Biochemist: What is the target, and where on it does the binder sit?

Structural biologist: It is a bacterial protein annotated as a putative FMN-binding relative of pyridoxamine 5'-phosphate oxidase. A nanobody covers a site made of helices, strands and loops. Every structure and binding outcome here is computed rather than measured.

Biochemist: The target's sequence is MDLTDALTWAAKRKHGVLITIRSDGRPQSSDIVYGIRDGLFEISVTNGRAKTANMRRDPRVVLHLTDPATWSYVSFDARAELSESTKRAGDATSDLMVDYYAAVAGEPHPDLGEYRQAMADEGRLLVRLTPTGAVGQVH

The starting nanobody is QVQLQESGGGLVQAGGSLRLSCAASGNTALIIFMGWYRQAPGKEREFVAGIRVRRTYYADSVKGRFTISRDNAKNTVYLQMNSLKPEDTAVYYCAARLIDQVERYWGQGTQVTVSS

Predicted complex (target, then binder):
Amino acid sequence: MDLTDALTWAAKRKHGVLITIRSDGRPQSSDIVYGIRDGLFEISVTNGRAKTANMRRDPRVVLHLTDPATWSYVSFDARAELSESTKRAGDATSDLMVDYYAAVAGEPHPDLGEYRQAMADEGRLLVRLTPTGAVGQVH
Amino acid sequence: QVQLQESGGGLVQAGGSLRLSCAASGNTALIIFMGWYRQAPGKEREFVAGIRVRRTYYADSVKGRFTISRDNAKNTVYLQMNSLKPEDTAVYYCAARLIDQVERYWGQGTQVTVSS
């Protein structure tokens, strides 16, 4: 499947199943909410999540998107890159998280200071997924 | 996590009005959606009205009769229900979604009963 066409289709959606690799080699699946910026998928995670630990160890992932209403699906091979955790409101990672919100929501958070502080309180970080291939069927 | 508390349900005559409230607490800065669903006995839970960021959405069955609004400072949404019909009788549930999670959070529900 053409990767540009797959990304155009994915941009109309926000939910997917992320598949990461456990230390024993078994796949782990997680429901995630993504945004897309500059042809990259972006997701918000914390360091305490299994998917985060898996991606730090092995950046190879699959992101699977399904649309039952149209009998469509696309599965992306991708590589993960993780930011630093948000340590304080106003740090570089908090800027990334503000942009993540806007990408997913379609508009900026109504109270950026409150949002940045929440990112710091939870130690949130951004994962960027660089897609390298796509397979699927879209209608 | 968020917790949701509904209030404002009760018994009302057909043609009357009620105002439901839902207050959110917890990680409220991450909320992208708040809204109302309802479930009549023996039926599936159905969408009534919601706010995603700043946009409002209504089920066709309530358009023109129900109005949803939000007080961002209090993390509270309101459902003004006018011209109530017996068909509106249900348990009304508040729901919320966080920006980075697929699952919805639910309140415990509040009963609305519309008598003929």

With each chain numbered sequentially, not by an antibody scheme, what touches what?

Structural biologist: In the binder's CDR1, N27 hydrogen-bonds to the target's E122, A29's backbone to H109, L30 rests on M119 and I32 on A105. In CDR2, R52 hydrogen-bonds to the target's backbone at V104 and A105, while V53 and R54 engage E107. In CDR3, I99 lies against the target's Y101, V104 and A105, D100 meets S44, Y100 and R124, and V102 covers H15 and D31. This design is our first lead, and every mutation is in the binder.

Biochemist: Does R52->L/V53->Y/R55->W/I99->F leave binding intact?

Structural biologist: No, predicted binding is badly impaired, with no reliable pose. Leucine cannot make R52's side-chain hydrogen bonds, and phenylalanine may crowd the helical patch beneath I99, but neither effect is isolated.

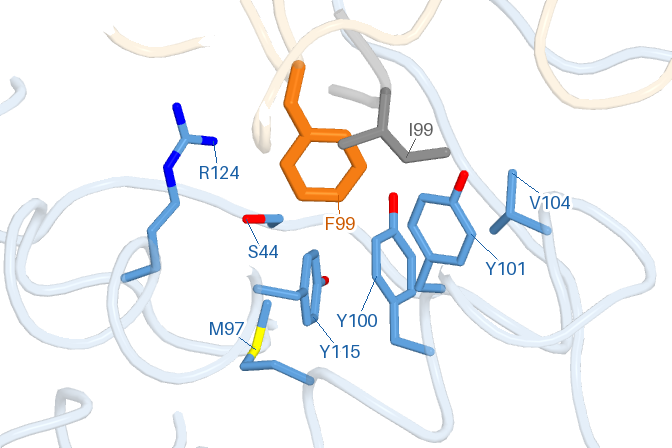
I99->F near the target's Y100, Y101 and V104, with the old side chain gray, the new one orange and target residues blue. Here and below, any dashes link polar atoms that lie close in one sampled model; a bond that most other predictions lack is treated as absent in the text.

Biochemist: Does L30->I/R55->K/V102->Y hurt binding?

Structural biologist: Yes, it hurts in the model. Residue 30 shifts from the target's M119 to Y115, and K55 loses a marginal contact with E107. Tyrosine at 102 keeps the target's H15 but not D31, so its ring may fit less well than valine.

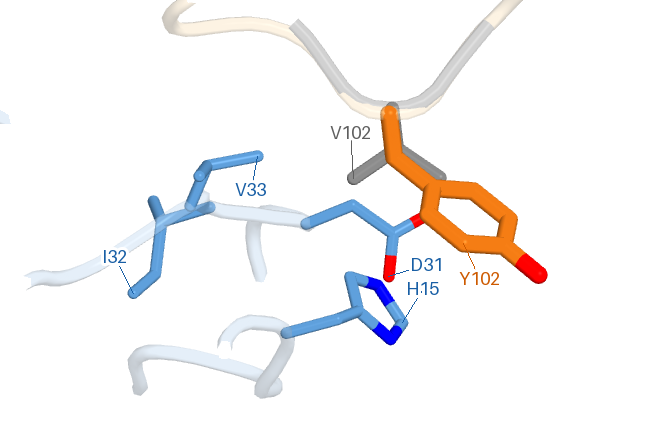
V102->Y beside the target's H15 and D31.

Biochemist: Is binding preserved in the I32->M/R54->L/I99->V variant?

Structural biologist: No, the predicted drop is large. M32 adds the target's V104, V53 reaches P110, and the shorter V99 lets go of A105. Leucine at 54 gives up the salt bridge to the target's E107, a plausible cost that extra packing may not repay.

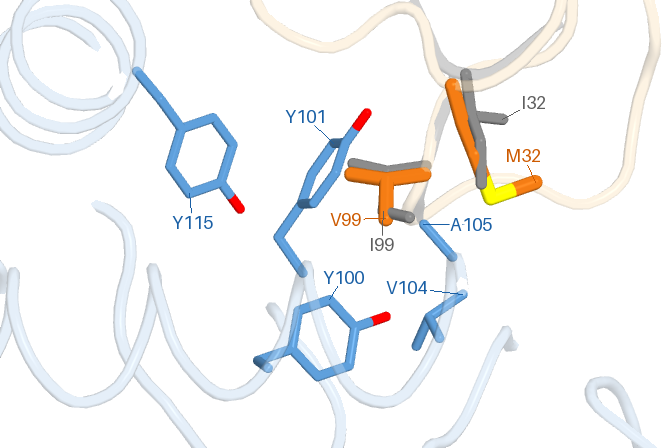
I99->V and I32->M by the target's Y101, V104 and A105.

Biochemist: Does N27->K/R55->N/R97->W/E103->Y leave binding intact?

Structural biologist: No, it is predicted to weaken. K27 forms a salt bridge with the target's E122 and N55 a hydrogen bond with E107, while W97 and Y103 find no lasting partner. Despite gains at the target's Y101 and P110, the binder loses L30's packing, R54's salt bridge and D100's hydrogen bond. New contacts apparently can cost existing ones.

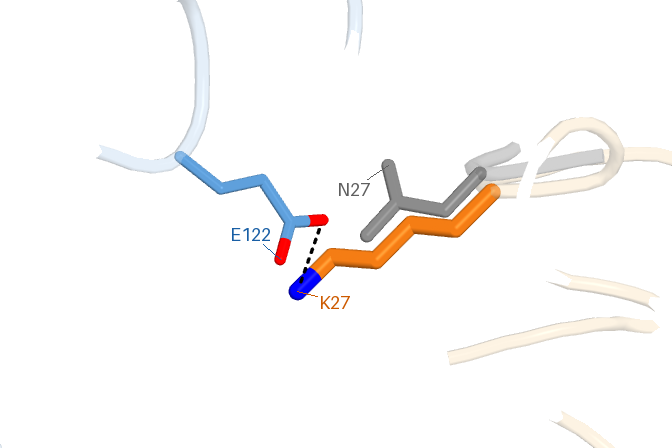
N27->K next to the target's E122.

Biochemist: Does N27->S/R52->N hurt?

Structural biologist: Yes, severely by the prediction, and the pose becomes uncertain. Both replacements are polar but shorter, so they may fall short of the target's E122 and the backbone at V104 and A105.

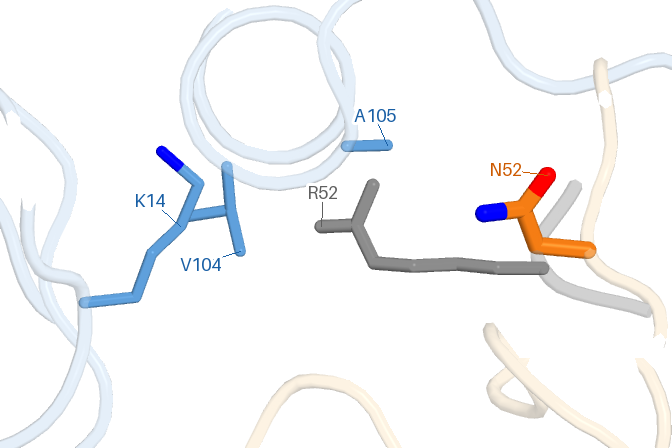
R52->N, laid onto the lead's pose, near the target's V104 and A105.

Biochemist: Is binding preserved with A29->I/V53->H/R54->F/D100->Y?

Structural biologist: No, computed binding falls sharply, with no trustworthy placement. Two salt bridges lose their charged binder partner: R54's with the target's E107, and D100's with R124. Aromatic rings cannot supply those charges, although any of the mutations could contribute.

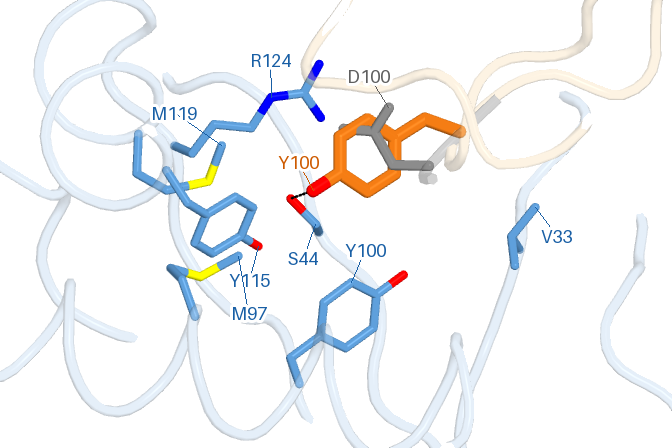
D100->Y among the target's S44, Y100 and R124.

Biochemist: Does L30->M/V53->Y/I99->P leave binding intact?

Structural biologist: No, the model shows a large loss and cannot settle on a pose. All three original residues pack against the target. Proline also restricts the backbone and removes its amide hydrogen, which might distort CDR3.

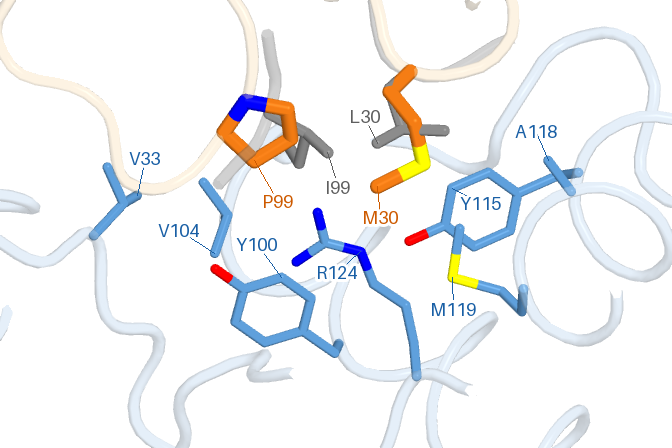
I99->P and L30->M, laid onto the lead's pose, near the target's V104 and M119.

Biochemist: Does R52->N/R97->Y/V102->L hurt?

Structural biologist: Yes, predicted binding is much weaker, again without a dependable pose. R97 only grazes the target's H15 in the lead, whereas R52 and V102 make firm contacts. R52->N recurs, which makes it a suspect, but it never appears alone.

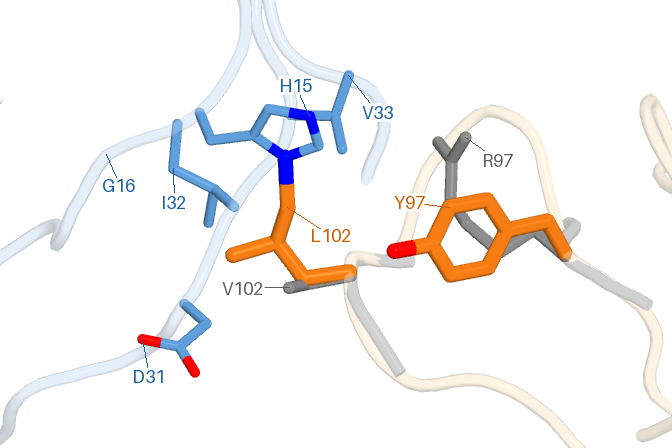
V102->L and R97->Y near the target's H15, D31 and V33.

Biochemist: Is binding preserved in the R52->V/V102->I variant?

Structural biologist: No, it is reduced in the prediction. I102 keeps the target's H15 and D31, but V52 gives up arginine's hydrogen bonds. R55 gains a salt bridge to the target's E107 and V53 reaches Y101, while D100 loses its hydrogen bond to S44 and its packing on Y100. That loosening may outweigh the gains.

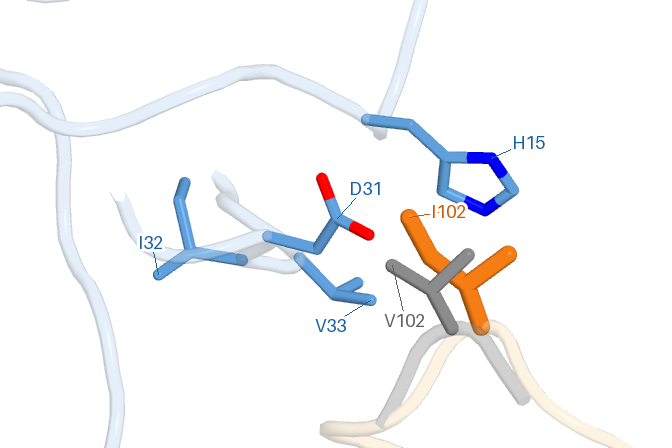
V102->I against the target's H15 and D31.

Biochemist: Does I32->F/R52->I/I99->V/V102->A leave binding intact?

Structural biologist: No, it is expected to suffer greatly, and no convincing pose emerges. Bulk is added over the target's A105, both CDR3 side chains shrink, and R52's hydrogen bonding goes. Their separate effects cannot be told apart.

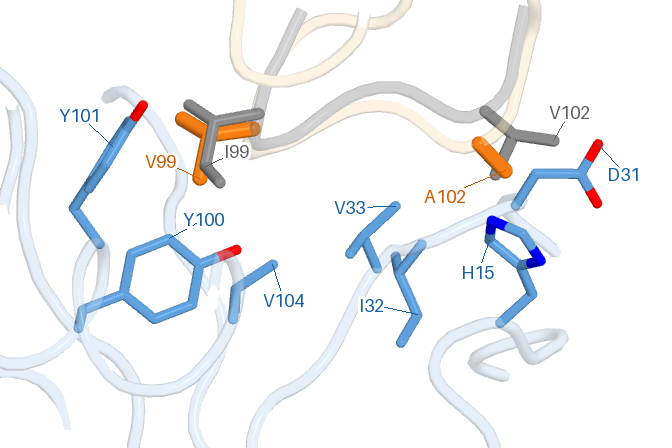
I99->V and V102->A near the target's Y101, V104, H15 and D31.

Biochemist: Does A29->T/I32->W/R97->L/D100->Y hurt?

Structural biologist: Yes, the computed loss is large and the placement unreliable. Binder position 100 again loses the charge that complements the target's R124, and tryptophan may be too large where the binder's I32 meets A105.

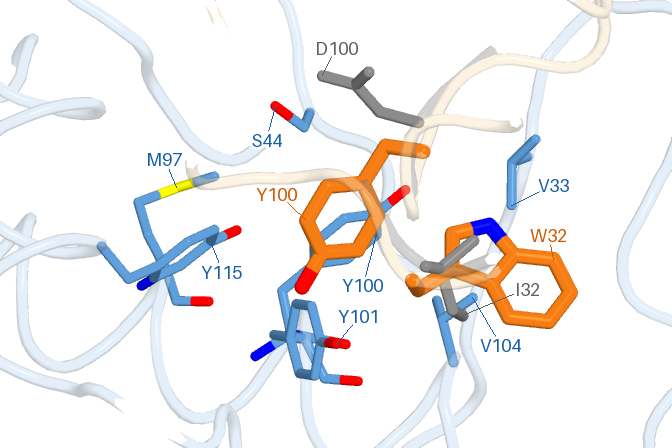
D100->Y and I32->W, laid onto the lead's pose, near the target's S44, Y100 and V104.

Biochemist: Is binding preserved with L30->R/R52->V?

Structural biologist: Preserved and improved, by the prediction, so this becomes the current lead. R30 keeps leucine's packing on the target's M119 and adds a salt bridge to E122, despite lying near the positive R124. Arginine's long aliphatic stem and charged tip suit such a mixed surface. V52 only brushes the target's E107, but R55 again pairs with it. Since R52->V also appears in a weaker variant, R30 is the likelier source of the gain, though it is not isolated.

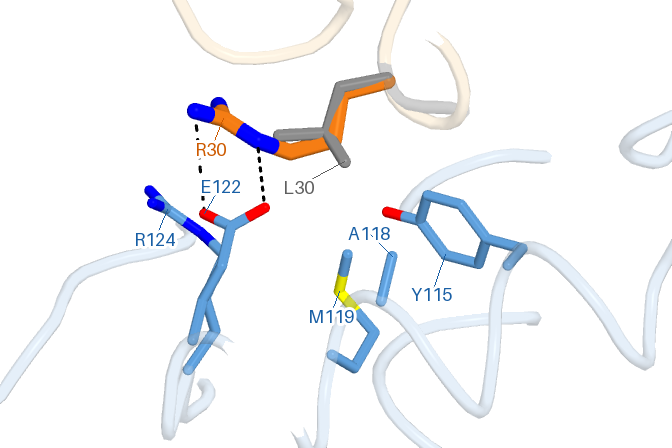
L30->R beside the target's M119, E122 and R124.

Biochemist: Does I32->L/R55->G/R97->Y/V102->N leave binding intact?

Structural biologist: No, modelled binding falls far below the current lead's, with no secure pose. Glycine removes R55's salt bridge to the target's E107 and its hydrogen bond to the A105 backbone. Asparagine puts a polar group where valine packs against the target's H15, D31 and I32. Either could be costly.

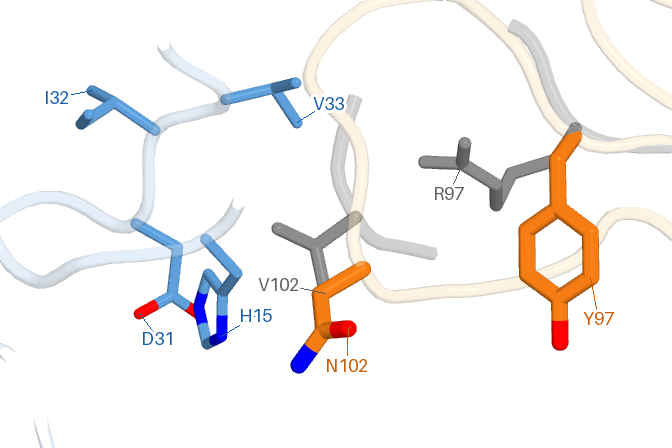
V102->N and R97->Y, laid onto the lead's pose, near the target's H15, D31 and V33.

Biochemist: Does R30->L/V52->N/Q101->E/R104->D hurt?

Structural biologist: Yes, heavily in the prediction, and the pose is unresolved. Leucine cannot keep R30's salt bridge to the target's E122, and asparagine returns at 52. The binder's Q101 and R104 have little or no target contact, so contacts say little about their replacement.

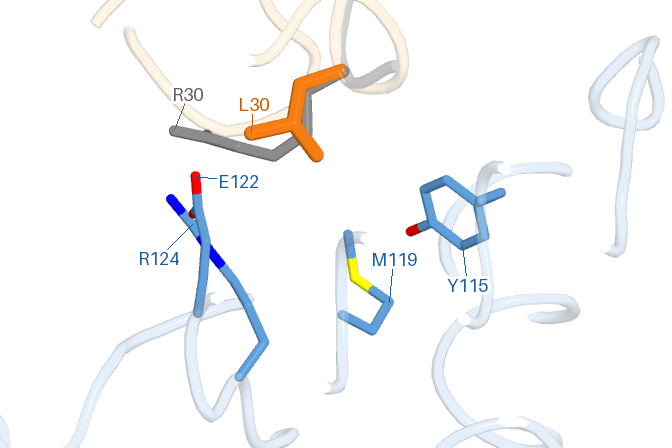
R30->L near the target's M119, E122 and R124.

Biochemist: Is binding preserved in the I99->V/Q101->E/V102->I variant?

Structural biologist: Preserved and predicted to improve, making this the current lead. V99 trades the target's A105 for Y100 while keeping Y101 and V104. I102 holds the target's H15 and D31 but not I32, and E101, like the glutamine, hardly reaches V33. These small shifts do not clearly explain the gain. Each mutation also occurs in a weaker variant, so context seems to matter.

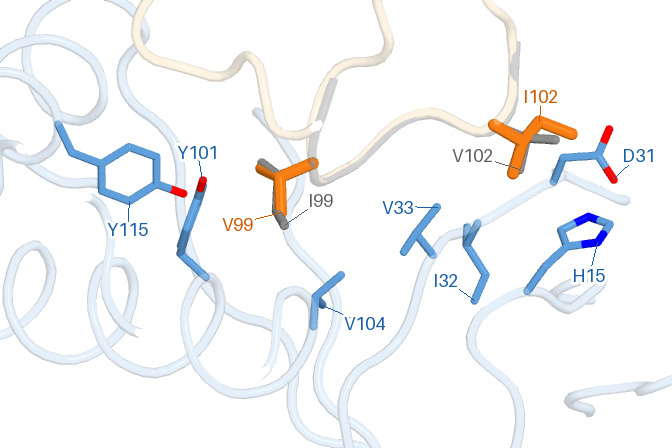
I99->V and V102->I by the target's Y101, V104, H15 and D31.

Biochemist: Does I32->S/R97->E/E103->Y/R104->P leave binding intact?

Structural biologist: Yes, and predicted binding improves, so all four mutations join the current lead. Residue 32 moves from the target's A105 to Y101, which also gains a hydrogen bond to the binder's I31 backbone. Perhaps the small serine lets CDR1 settle closer. Y103 packs against and hydrogen-bonds to the target's D31, where glutamate made no steady contact. It finds no partner in the earlier variant carrying it, so its role probably depends on its neighbours. E97 and P104 have no stable target contact.

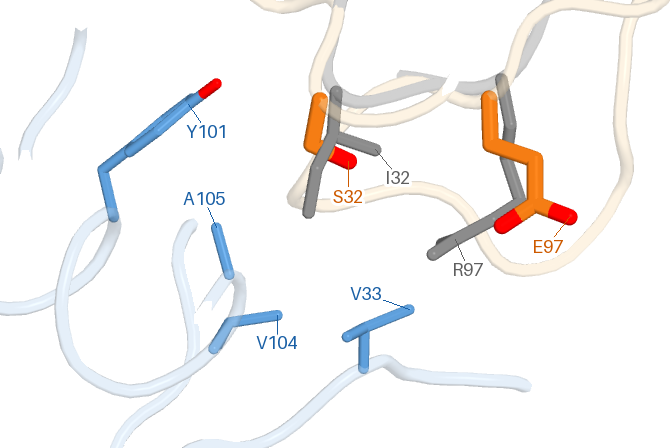
I32->S and R97->E near the target's V33, Y101 and A105.

Biochemist: Does S32->I/Y57->N/V99->I/I102->A hurt?

Structural biologist: Yes, it lowers computed binding, and the current lead stays. Residue 32 leaves the target's Y101 for V104 and A105, and alanine at 102 loses H15. I99 has the same partners as valine, and position 57 stays off the interface. The changes at 32 and 102 are thus the likelier causes.

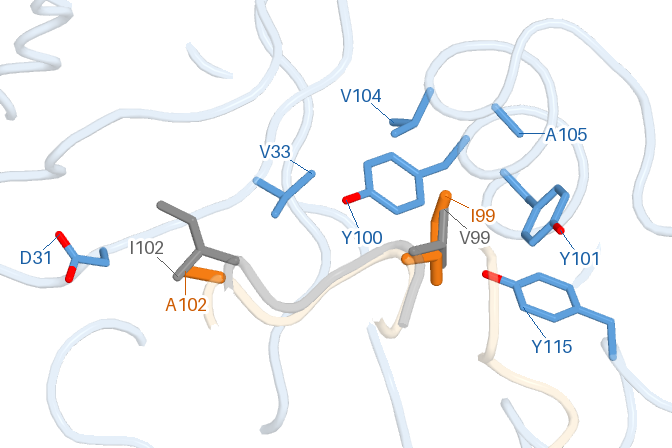
V99->I and I102->A near the target's Y101, V104 and D31.

Biochemist: Which design is best overall?

Structural biologist: The one carrying L30->R/I32->S/R52->V/R97->E/I99->V/Q101->E/V102->I/E103->Y/R104->P. It is predicted to bind far better than the start, with a confidently modelled interface.

Its sequence is QVQLQESGGGLVQAGGSLRLSCAASGNTARISFMGWYRQAPGKEREFVAGIVVRRTYYADSVKGRFTISRDNAKNTVYLQMNSLKPEDTAVYYCAAELVDEIYPYWGQGTQVTVSS

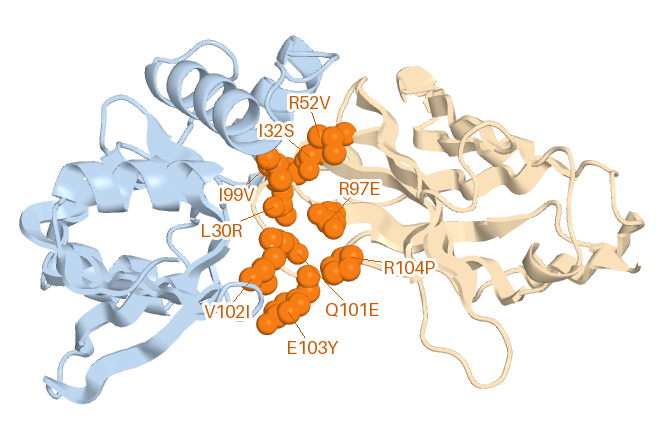
The final complex, with the target pale blue, the binder pale orange and side chains that differ from the start as orange spheres.

Biochemist: So what does this target want from a binder?

Structural biologist: The predictions favor complementary charges around compact packing. That means arginine at binder position 30 for the target's M119 and E122, arginines at 54 and 55 for E107, and aspartate at 100 for R124. They favor valines at 52, 53 and 99 and a small serine at 32, together covering the target's Y101, V104 and A105, with the backbones of A29 and I31 hydrogen-bonding to H109 and Y101. On the target's strands, they favor isoleucine or valine at binder position 102 against H15 and D31, and tyrosine at 103 reaching D31.

They disfavor removing those charges, aromatic rings at binder positions 32, 53, 99 or 100, proline at 99, asparagine at 52 and alanine at 102. Because mutations always come in groups here, each preference remains an inference from combinations.